Our target was a thioredoxin domain-containing protein from the bacterium Alistipes. The site on it combined a helical stretch, a short loop and the strand that followed, and the binder was a nanobody of 115 residues.

Target sequence: MKRLLLLVAAAAFAACGNNPRKTVADRQQDDCVEVLCFYGAKRCATCIAIETGVKEVVETDFAGQVGAGEVYFRIIDIAKPENEALADRYEVTWSALLLNKWRDGKETVTDLTQFAFANARTNPEQFKAELCAEIRKQLGE

Starting nanobody: QLQLVESGGGLVQAGGSMRLSCAASRNIKGFNVGWHRQAPGKQRELVAKIYGDSTDYADSVKGRFTISRDNTKNTVYLQMNSLKVEDTAVYYCAAGVSVVDFSYWGQGTQVTVSS

Predicted complex (target, then binder):
Amino acid sequence: MKRLLLLVAAAAFAACGNNPRKTVADRQQDDCVEVLCFYGAKRCATCIAIETGVKEVVETDFAGQVGAGEVYFRIIDIAKPENEALADRYEVTWSALLLNKWRDGKETVTDLTQFAFANARTNPEQFKAELCAEIRKQLGE
Amino acid sequence: QLQLVESGGGLVQAGGSMRLSCAASRNIKGFNVGWHRQAPGKQRELVAKIYGDSTDYADSVKGRFTISRDNTKNTVYLQMNSLKVEDTAVYYCAAGVSVVDFSYWGQGTQVTVSS
């Protein structure tokens, strides 16, 4: 019966409610806040300013939490094949700044990309102050 | 802030083994920690690094050197086996807040491999 063949073919290709990604990274972390800085093959002046500002905040204000494994600063080159699965997990296709809070095995992603691009180069002290406050907020939750 | 102190260097015969220790003044669980070396007249080069569960090695030491970390002792180790005269250098422990960063440095320990 042609109906049985059509049902099998349709069921085989149905993505209803299920959309698996072949390259999504498997990740598990203890409770922490990850500062995820993604960049592409070209690093513009603003991209460099973002990375510099984040490094200064993490080193100056969170060295203790880095030591304790409560804060991580991860710099990810999305042009490298080994980082494709990680970029796919967080739906990153270009330069991005994310905070990723781990709590009880679950992630909560806060996208700071627009904020970082608007401020890191032109208002670096404001960028650092607000980034620091946001990280502290996520650690206190 | 973070202070790093190397120990375990000295004189060893070629083919021998040596273990370097890097004691940190505080917990280093989330730090990128690496061993660098500088031979006389050469640029300092990364030898090995550890960041979380990830390790990376210079091609010249792969299979001979092992980096490891004991977070309960705030210590990173470099186990050096099958030592060659070319491994003679001052070895430095270094740490940073990201996988590419080394902002904190120890004073170094001399390793001399004799033939």

Every structure and binding outcome here came from a computer prediction, and none was measured. Residues are numbered sequentially along each chain, without an antibody numbering scheme.

The helical part of the site ran from the target's Lys55 to Ala68, the loop held Gly69, and the strand ran from Tyr72 to Ile75. Of the nanobody's binding loops, CDR1 lay against Val66 to Gly69, CDR2 met the strand, and CDR3 spanned helix and strand. Each mutant was compared with its parent, the best design up to that point.

## Mutant 1: position 27

Changing asparagine 27 to aspartate, in CDR1, made predicted affinity fall sharply. Asn27 had rested against the target's Gly67, whereas the mutant could not be placed reliably on the target. The two side chains are almost the same shape, so the likely problem was a negative charge near the backbone carbonyls at the end of a helix.

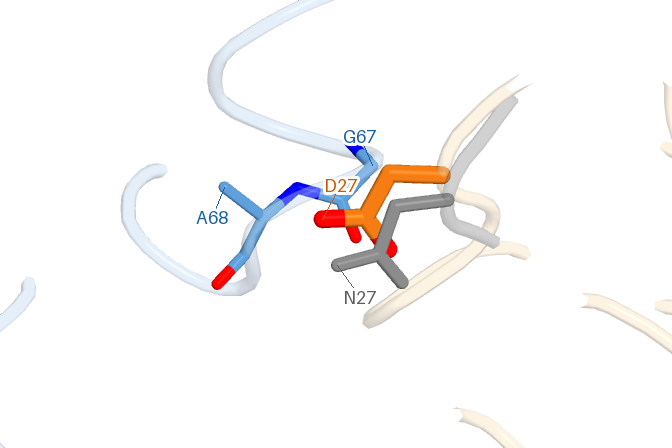
Asparagine 27 to aspartate on the parent's pose, with the old side chain gray, the new one orange, and target Gly67 and Ala68 blue. In every panel, a dashed line is a polar contact in that particular model; the text follows the consensus of the predictions, so the two can differ.

## Mutant 2: positions 28 and 101

This mutant combined isoleucine 28 to tyrosine in CDR1 with aspartate 101 to tyrosine in CDR3, and was expected to hurt binding badly. Ile28 had only grazed the target's Gly67. Asp101 had formed a salt bridge with the target's Lys55, while sitting near the like-charged Glu59. No dependable complex emerged, and we could not separate the lost salt bridge from the added bulk at either position.

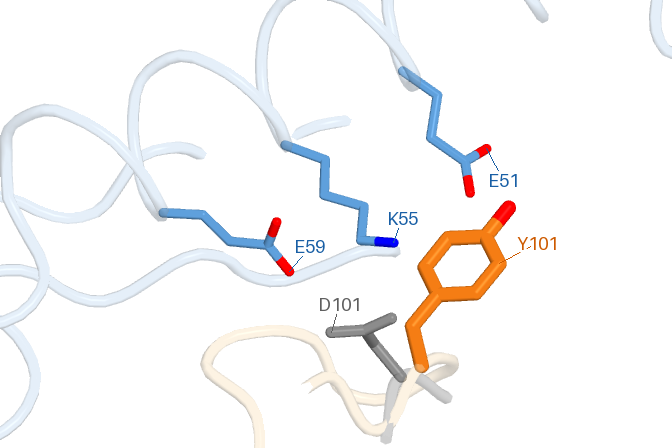
Aspartate 101 to tyrosine on the parent's pose, with target Glu51, Lys55 and Glu59.

## Mutant 3: position 30

With glycine 30 to glutamine, in CDR1, predicted affinity fell steeply. The backbone of Gly30 had hydrogen-bonded to that of the target's Val66, and the mutant's placement was uncertain. Glutamine can make the same bond in principle, so perhaps this close approach left no room for a side chain.

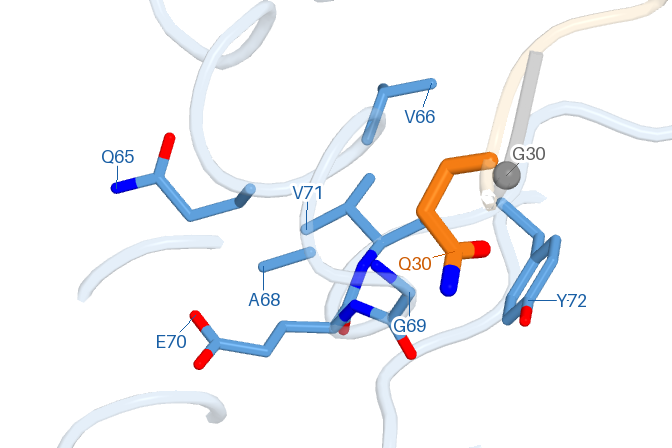
Glycine 30 to glutamine on the parent's pose, with target residues including Val66, Gly69 and Val71.

## Mutant 4: position 31

Next door, phenylalanine 31 to isoleucine was expected to hurt a great deal. The ring had lain against the target's Val66 and Gly67, and without it no convincing arrangement was found. Hydrophobicity alone was apparently not enough, since a shorter, branched side chain may cover this surface less well than a flat ring.

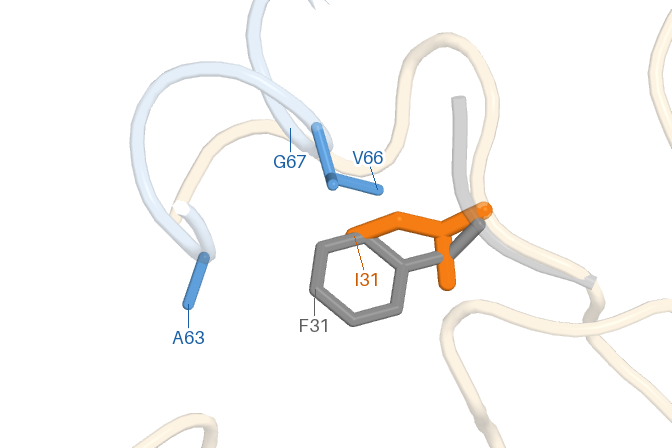
Phenylalanine 31 to isoleucine on the parent's pose, with target Ala63, Val66 and Gly67.

## Mutant 5: positions 97 and 98

In CDR3, valine 97 to proline and serine 98 to threonine together brought a large fall in predicted affinity. Val97 had nestled against the target's Val58, Glu59 and Val66, and Ser98 against its Phe73 and Ile75. The new contacts could not be trusted. Proline restricts the backbone and threonine adds a methyl group, so either might have disturbed the fit.

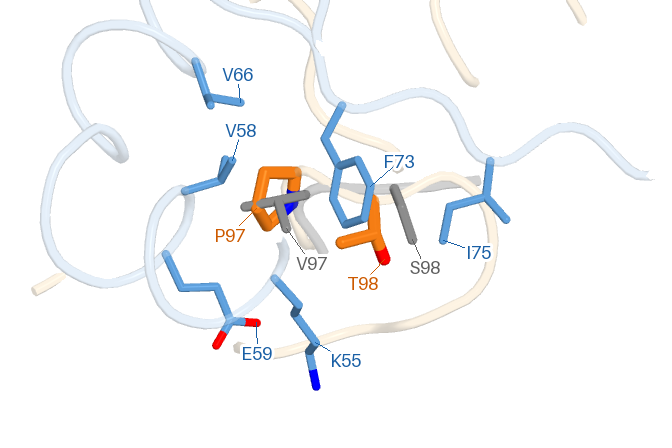
Valine 97 to proline and serine 98 to threonine on the parent's pose, with target Val58, Glu59, Val66, Phe73 and Ile75.

## Mutant 6: positions 29 and 31

Back in CDR1, lysine 29 to tyrosine came with phenylalanine 31 to methionine, and the pair was expected to hurt severely. Lys29 had made a backbone hydrogen bond with the target's Gly67 and leaned on Ala68 and Gly69, while Phe31 had covered Val66 and Gly67. The mutant had no clear binding mode. Losing the ring at 31 was a plausible cause, but Tyr29 was never tested alone.

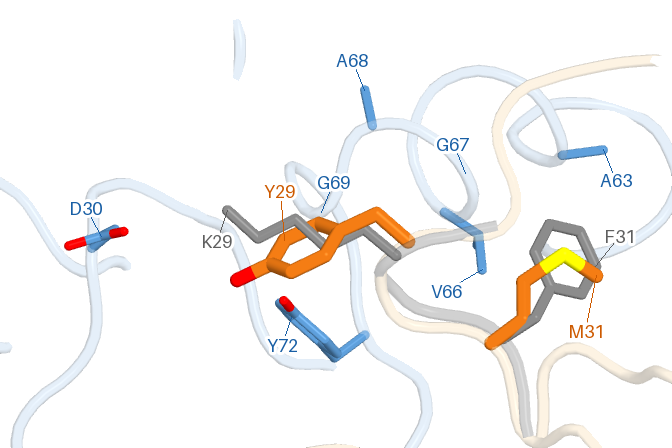
Lysine 29 to tyrosine and phenylalanine 31 to methionine on the parent's pose, with target residues including Val66 to Gly69.

## Mutant 7: position 28

Isoleucine 28 to leucine sent predicted affinity far below the parent's. Ile28 had scarcely reached the target's Gly67, yet its isomer left the whole complex in doubt. The contacts did not explain this, though Ile28 may have helped to shape CDR1.

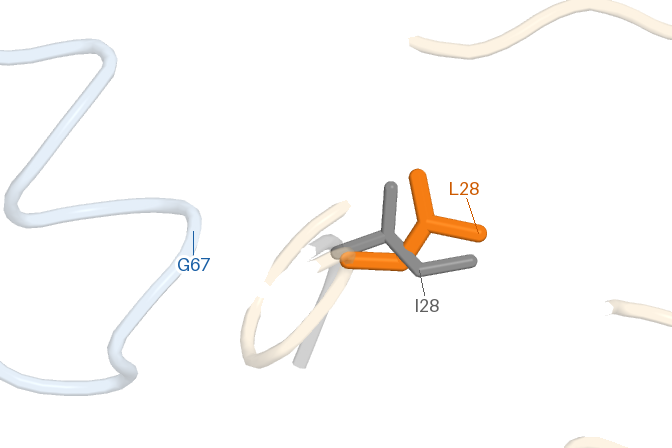
Isoleucine 28 to leucine on the parent's pose, with target Gly67.

## Mutant 8: position 97

Valine 97 to proline, now on its own, was expected to hurt heavily. Packing against the target's Val58, Glu59 and Val66 gave way to an unreliable model of the complex. Proline was therefore sufficient for a large loss, perhaps by bending CDR3, and the effect of threonine at 98 remained unknown.

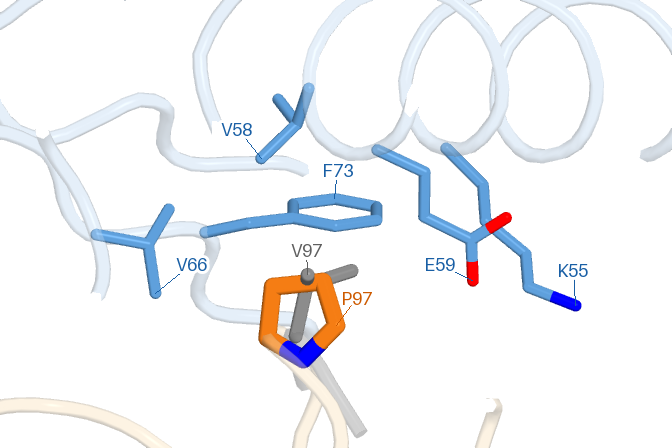
Valine 97 to proline on the parent's pose, with target Lys55, Val58, Glu59, Val66 and Phe73.

## Mutant 9: position 27

Asparagine 27 to serine left predicted affinity essentially unchanged. Serine kept the contact with the target's Gly67 and added a hydrogen bond to its backbone, with no evident benefit. Tolerance of another neutral, polar residue supported the idea that aspartate's trouble was its charge. The starting design remained the parent.

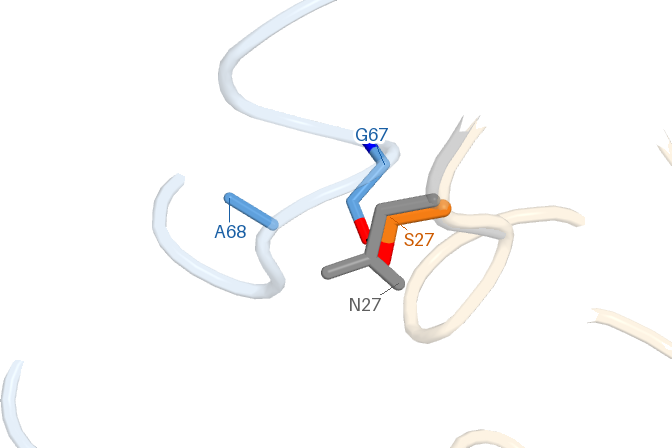
Asparagine 27 to serine, with target Gly67 and Ala68.

## Mutant 10: positions 97 and 98

When valine 97 to lysine was paired with serine 98 to alanine, predicted affinity fell a long way. The original residues had touched the target's helix and strand respectively, and their replacements could not be positioned with confidence. A long, charged side chain may have suited the target's Val58 and Val66 poorly, though losing the serine hydroxyl could also have mattered.

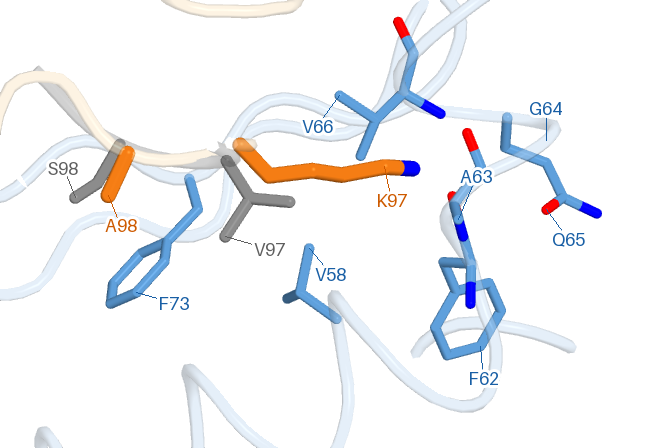
Valine 97 to lysine and serine 98 to alanine on the parent's pose, with target residues including Val58, Val66 and Phe73.

## Mutant 11: position 31

Phenylalanine 31 to tryptophan was expected to hurt greatly. The parent's contact with the target's Val66 and Gly67 was replaced by no trustworthy interface. Taken with isoleucine, this suggested a requirement for shape and size, with the double ring probably too large.

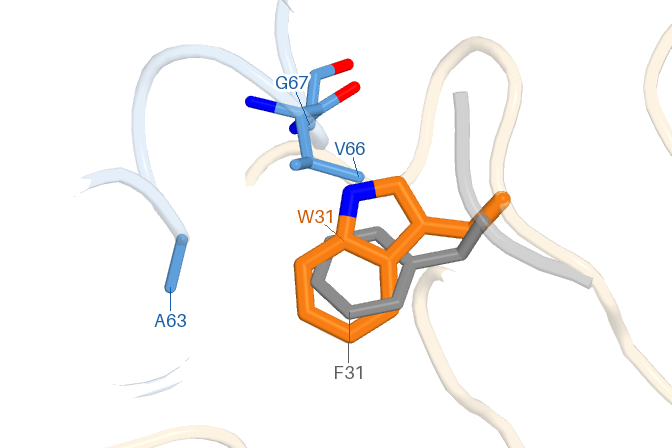
Phenylalanine 31 to tryptophan on the parent's pose, with target Ala63, Val66 and Gly67.

## Mutant 12: positions 31 and 52

With phenylalanine 31 to tyrosine in CDR1 and glycine 52 to isoleucine in CDR2, predicted affinity rose. Tyr31 preserved the ring's contact with the target's Val66 and Gly67, and added a hydrogen bond to the backbone of Ala63. Gly52 had had no consistent partner, whereas Ile52 lay against the target's Tyr72.

Both the hydroxyl and the new hydrophobic contact could have helped, but they arrived together, so neither could take the credit alone. This mutant became the parent.

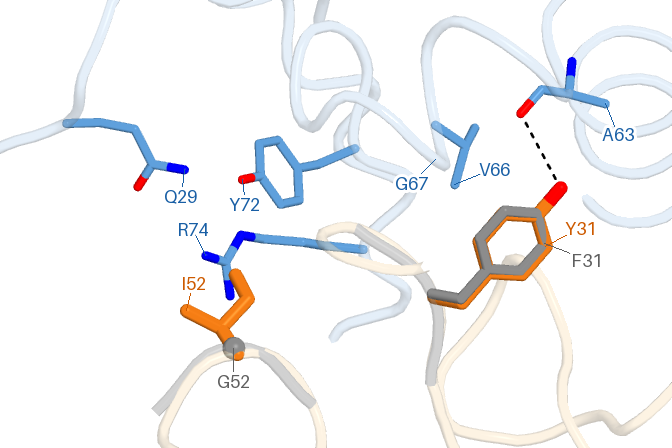
Phenylalanine 31 to tyrosine and glycine 52 to isoleucine, with target residues including Ala63, Val66, Gly67 and Tyr72.

## Mutant 13: position 103

Serine 103 to tyrosine, in CDR3, produced a steep fall in predicted affinity. In this parent Ser103 had hydrogen-bonded to the target's Glu59, while the mutant's docking was uncertain. Tyrosine also has a hydroxyl, but probably held it too far out, on too bulky a ring, to stand in for serine.

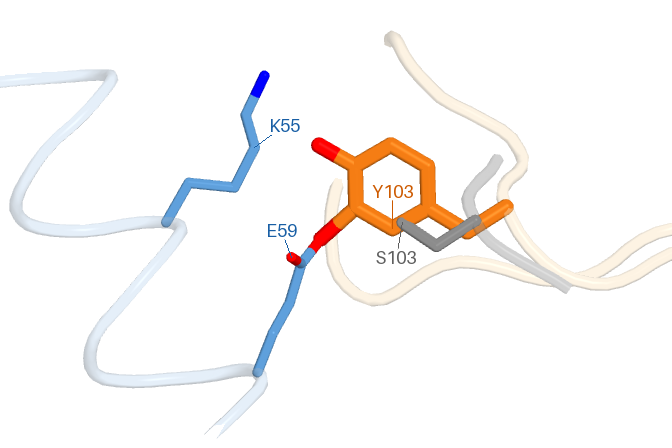
Serine 103 to tyrosine, with target Lys55 and Glu59.

## Mutant 14: position 97

Valine 97 to serine was expected to hurt badly. Once again, valine's fit against the target's Val58, Glu59 and Val66 had no reliable counterpart in the mutant. Serine is smaller and polar, and together with proline it suggested that this spot needed hydrophobic bulk on an undistorted backbone.

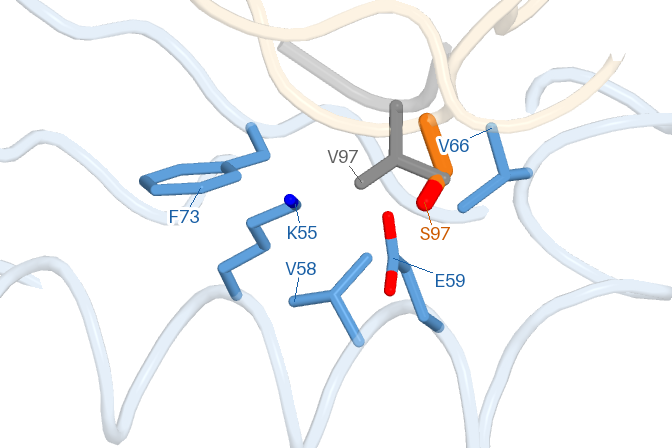
Valine 97 to serine on the parent's pose, with target Lys55, Val58, Glu59, Val66 and Phe73.

## Mutant 15: position 30

After the mutation of glycine 30 to tyrosine, predicted affinity fell sharply. The parent had a backbone hydrogen bond here to the target's Val66, but the mutant yielded no credible complex. Two quite different side chains had now fared alike, pointing to a need for glycine's small size or backbone freedom.

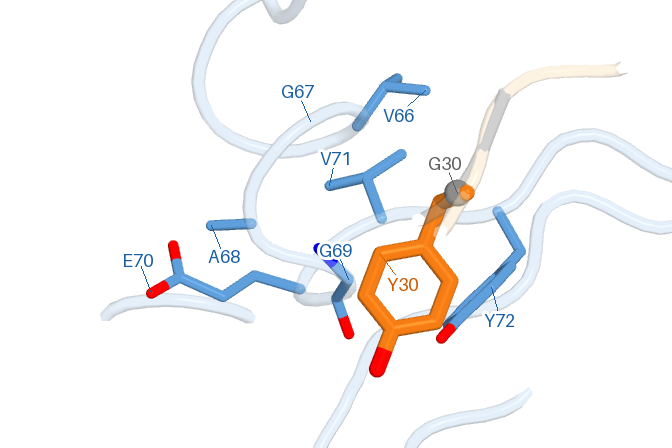
Glycine 30 to tyrosine on the parent's pose, with target Val66 to Tyr72.

## Mutant 16: position 100

Valine 100 to threonine, in CDR3, was expected to help. Val100 had only brushed the target's Ile75, and Thr100 made no persistent contact, so the interface offered no direct explanation. A polar residue of similar shape may simply have suited a position facing water. The mutation was carried forward with Tyr31 and Ile52.

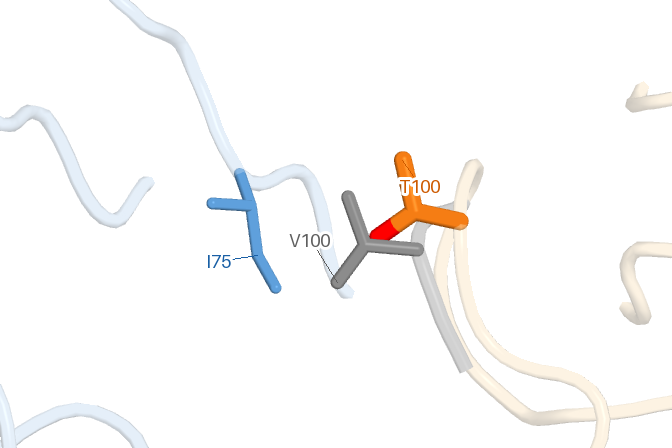
Valine 100 to threonine, with target Ile75.

## Mutant 17: position 52

Isoleucine 52 to asparagine made predicted affinity fall. Where isoleucine had packed against the target's Tyr72, asparagine made only glancing contact with Gln29, Tyr72 and Arg74. This single mutation suggested that hydrophobic contact with the ring was useful, and the parent kept Ile52.

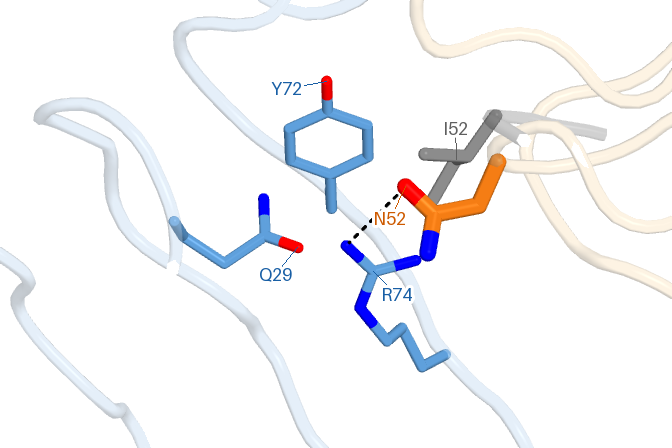
Isoleucine 52 to asparagine, with target Gln29, Tyr72 and Arg74.

## Mutant 18: position 99

With valine 99 to aspartate, in CDR3, predicted affinity rose. Val99 had hardly touched the target's Ile75. Asp99 made a backbone-to-backbone hydrogen bond with the target's Phe73, lay against Arg74 and hydrogen-bonded to the backbone of Ile75. The nanobody's Tyr51 also gained a contact with Arg74.

Aspartate seemed to settle the loop along the strand, and its charge may have suited the nearby arginine, although no salt bridge was seen. The mutation was kept.

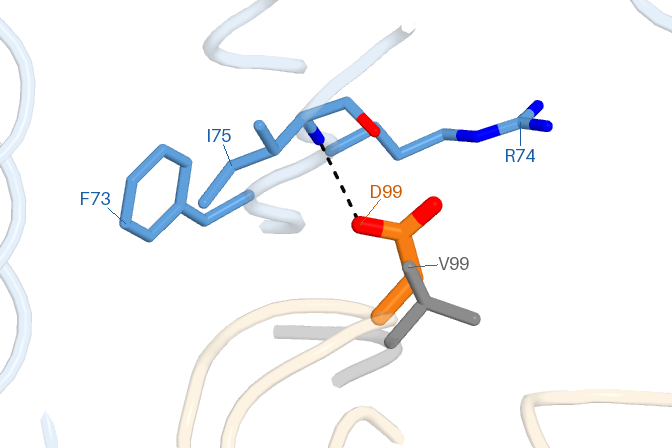
Valine 99 to aspartate, with target Phe73, Arg74 and Ile75.

## What this target wants

The best design overall was mutant 18, with predicted affinity far above that of the start and a confidently modelled interface. It carried phenylalanine 31 to tyrosine, glycine 52 to isoleucine, valine 99 to aspartate and valine 100 to threonine.

Final nanobody: QLQLVESGGGLVQAGGSMRLSCAASRNIKGYNVGWHRQAPGKQRELVAKIYIDSTDYADSVKGRFTISRDNTKNTVYLQMNSLKVEDTAVYYCAAGVSDTDFSYWGQGTQVTVSS

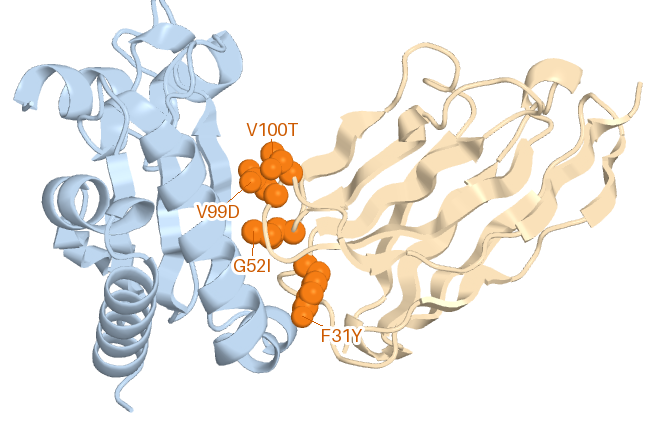
The whole final complex, with the target pale blue, the nanobody pale orange, and side chains that differ from the start as orange spheres.

Much of the modelled recognition involved the target's backbone. Around the target's Ala63 to Gly69, the predictions favored a closely fitted CDR1, with neutral asparagine or serine at 27, isoleucine at 28, glycine at 30 and a single aromatic ring at 31, tyrosine in the best design. The nanobody's Lys29 and Gly30 supplied backbone hydrogen bonds.

Along the target's strand, they favored hydrophobic isoleucine at 52 against Tyr72, aspartate at 99 beside Phe73 to Ile75, and threonine just off the interface at 100. The nanobody's Tyr51 and Ser98 also held this strand, though neither was varied alone.

On the helix, they favored valine at 97 against the target's Val58 and Glu59, and a small hydrogen-bonding residue at 103. In the best design Ser103 bonded to the target's Lys55, and the nanobody's Tyr104 to Glu59. Its Asp101 remained near Glu59 without the original salt bridge, so the preference there was unresolved.

The predictions argued against a negative charge at 27, a side chain at 30, isoleucine or tryptophan at 31, asparagine at 52, proline or serine at 97, and a bulky ring at 103. They also favored leaving Ile28 alone, however little of the target it touched.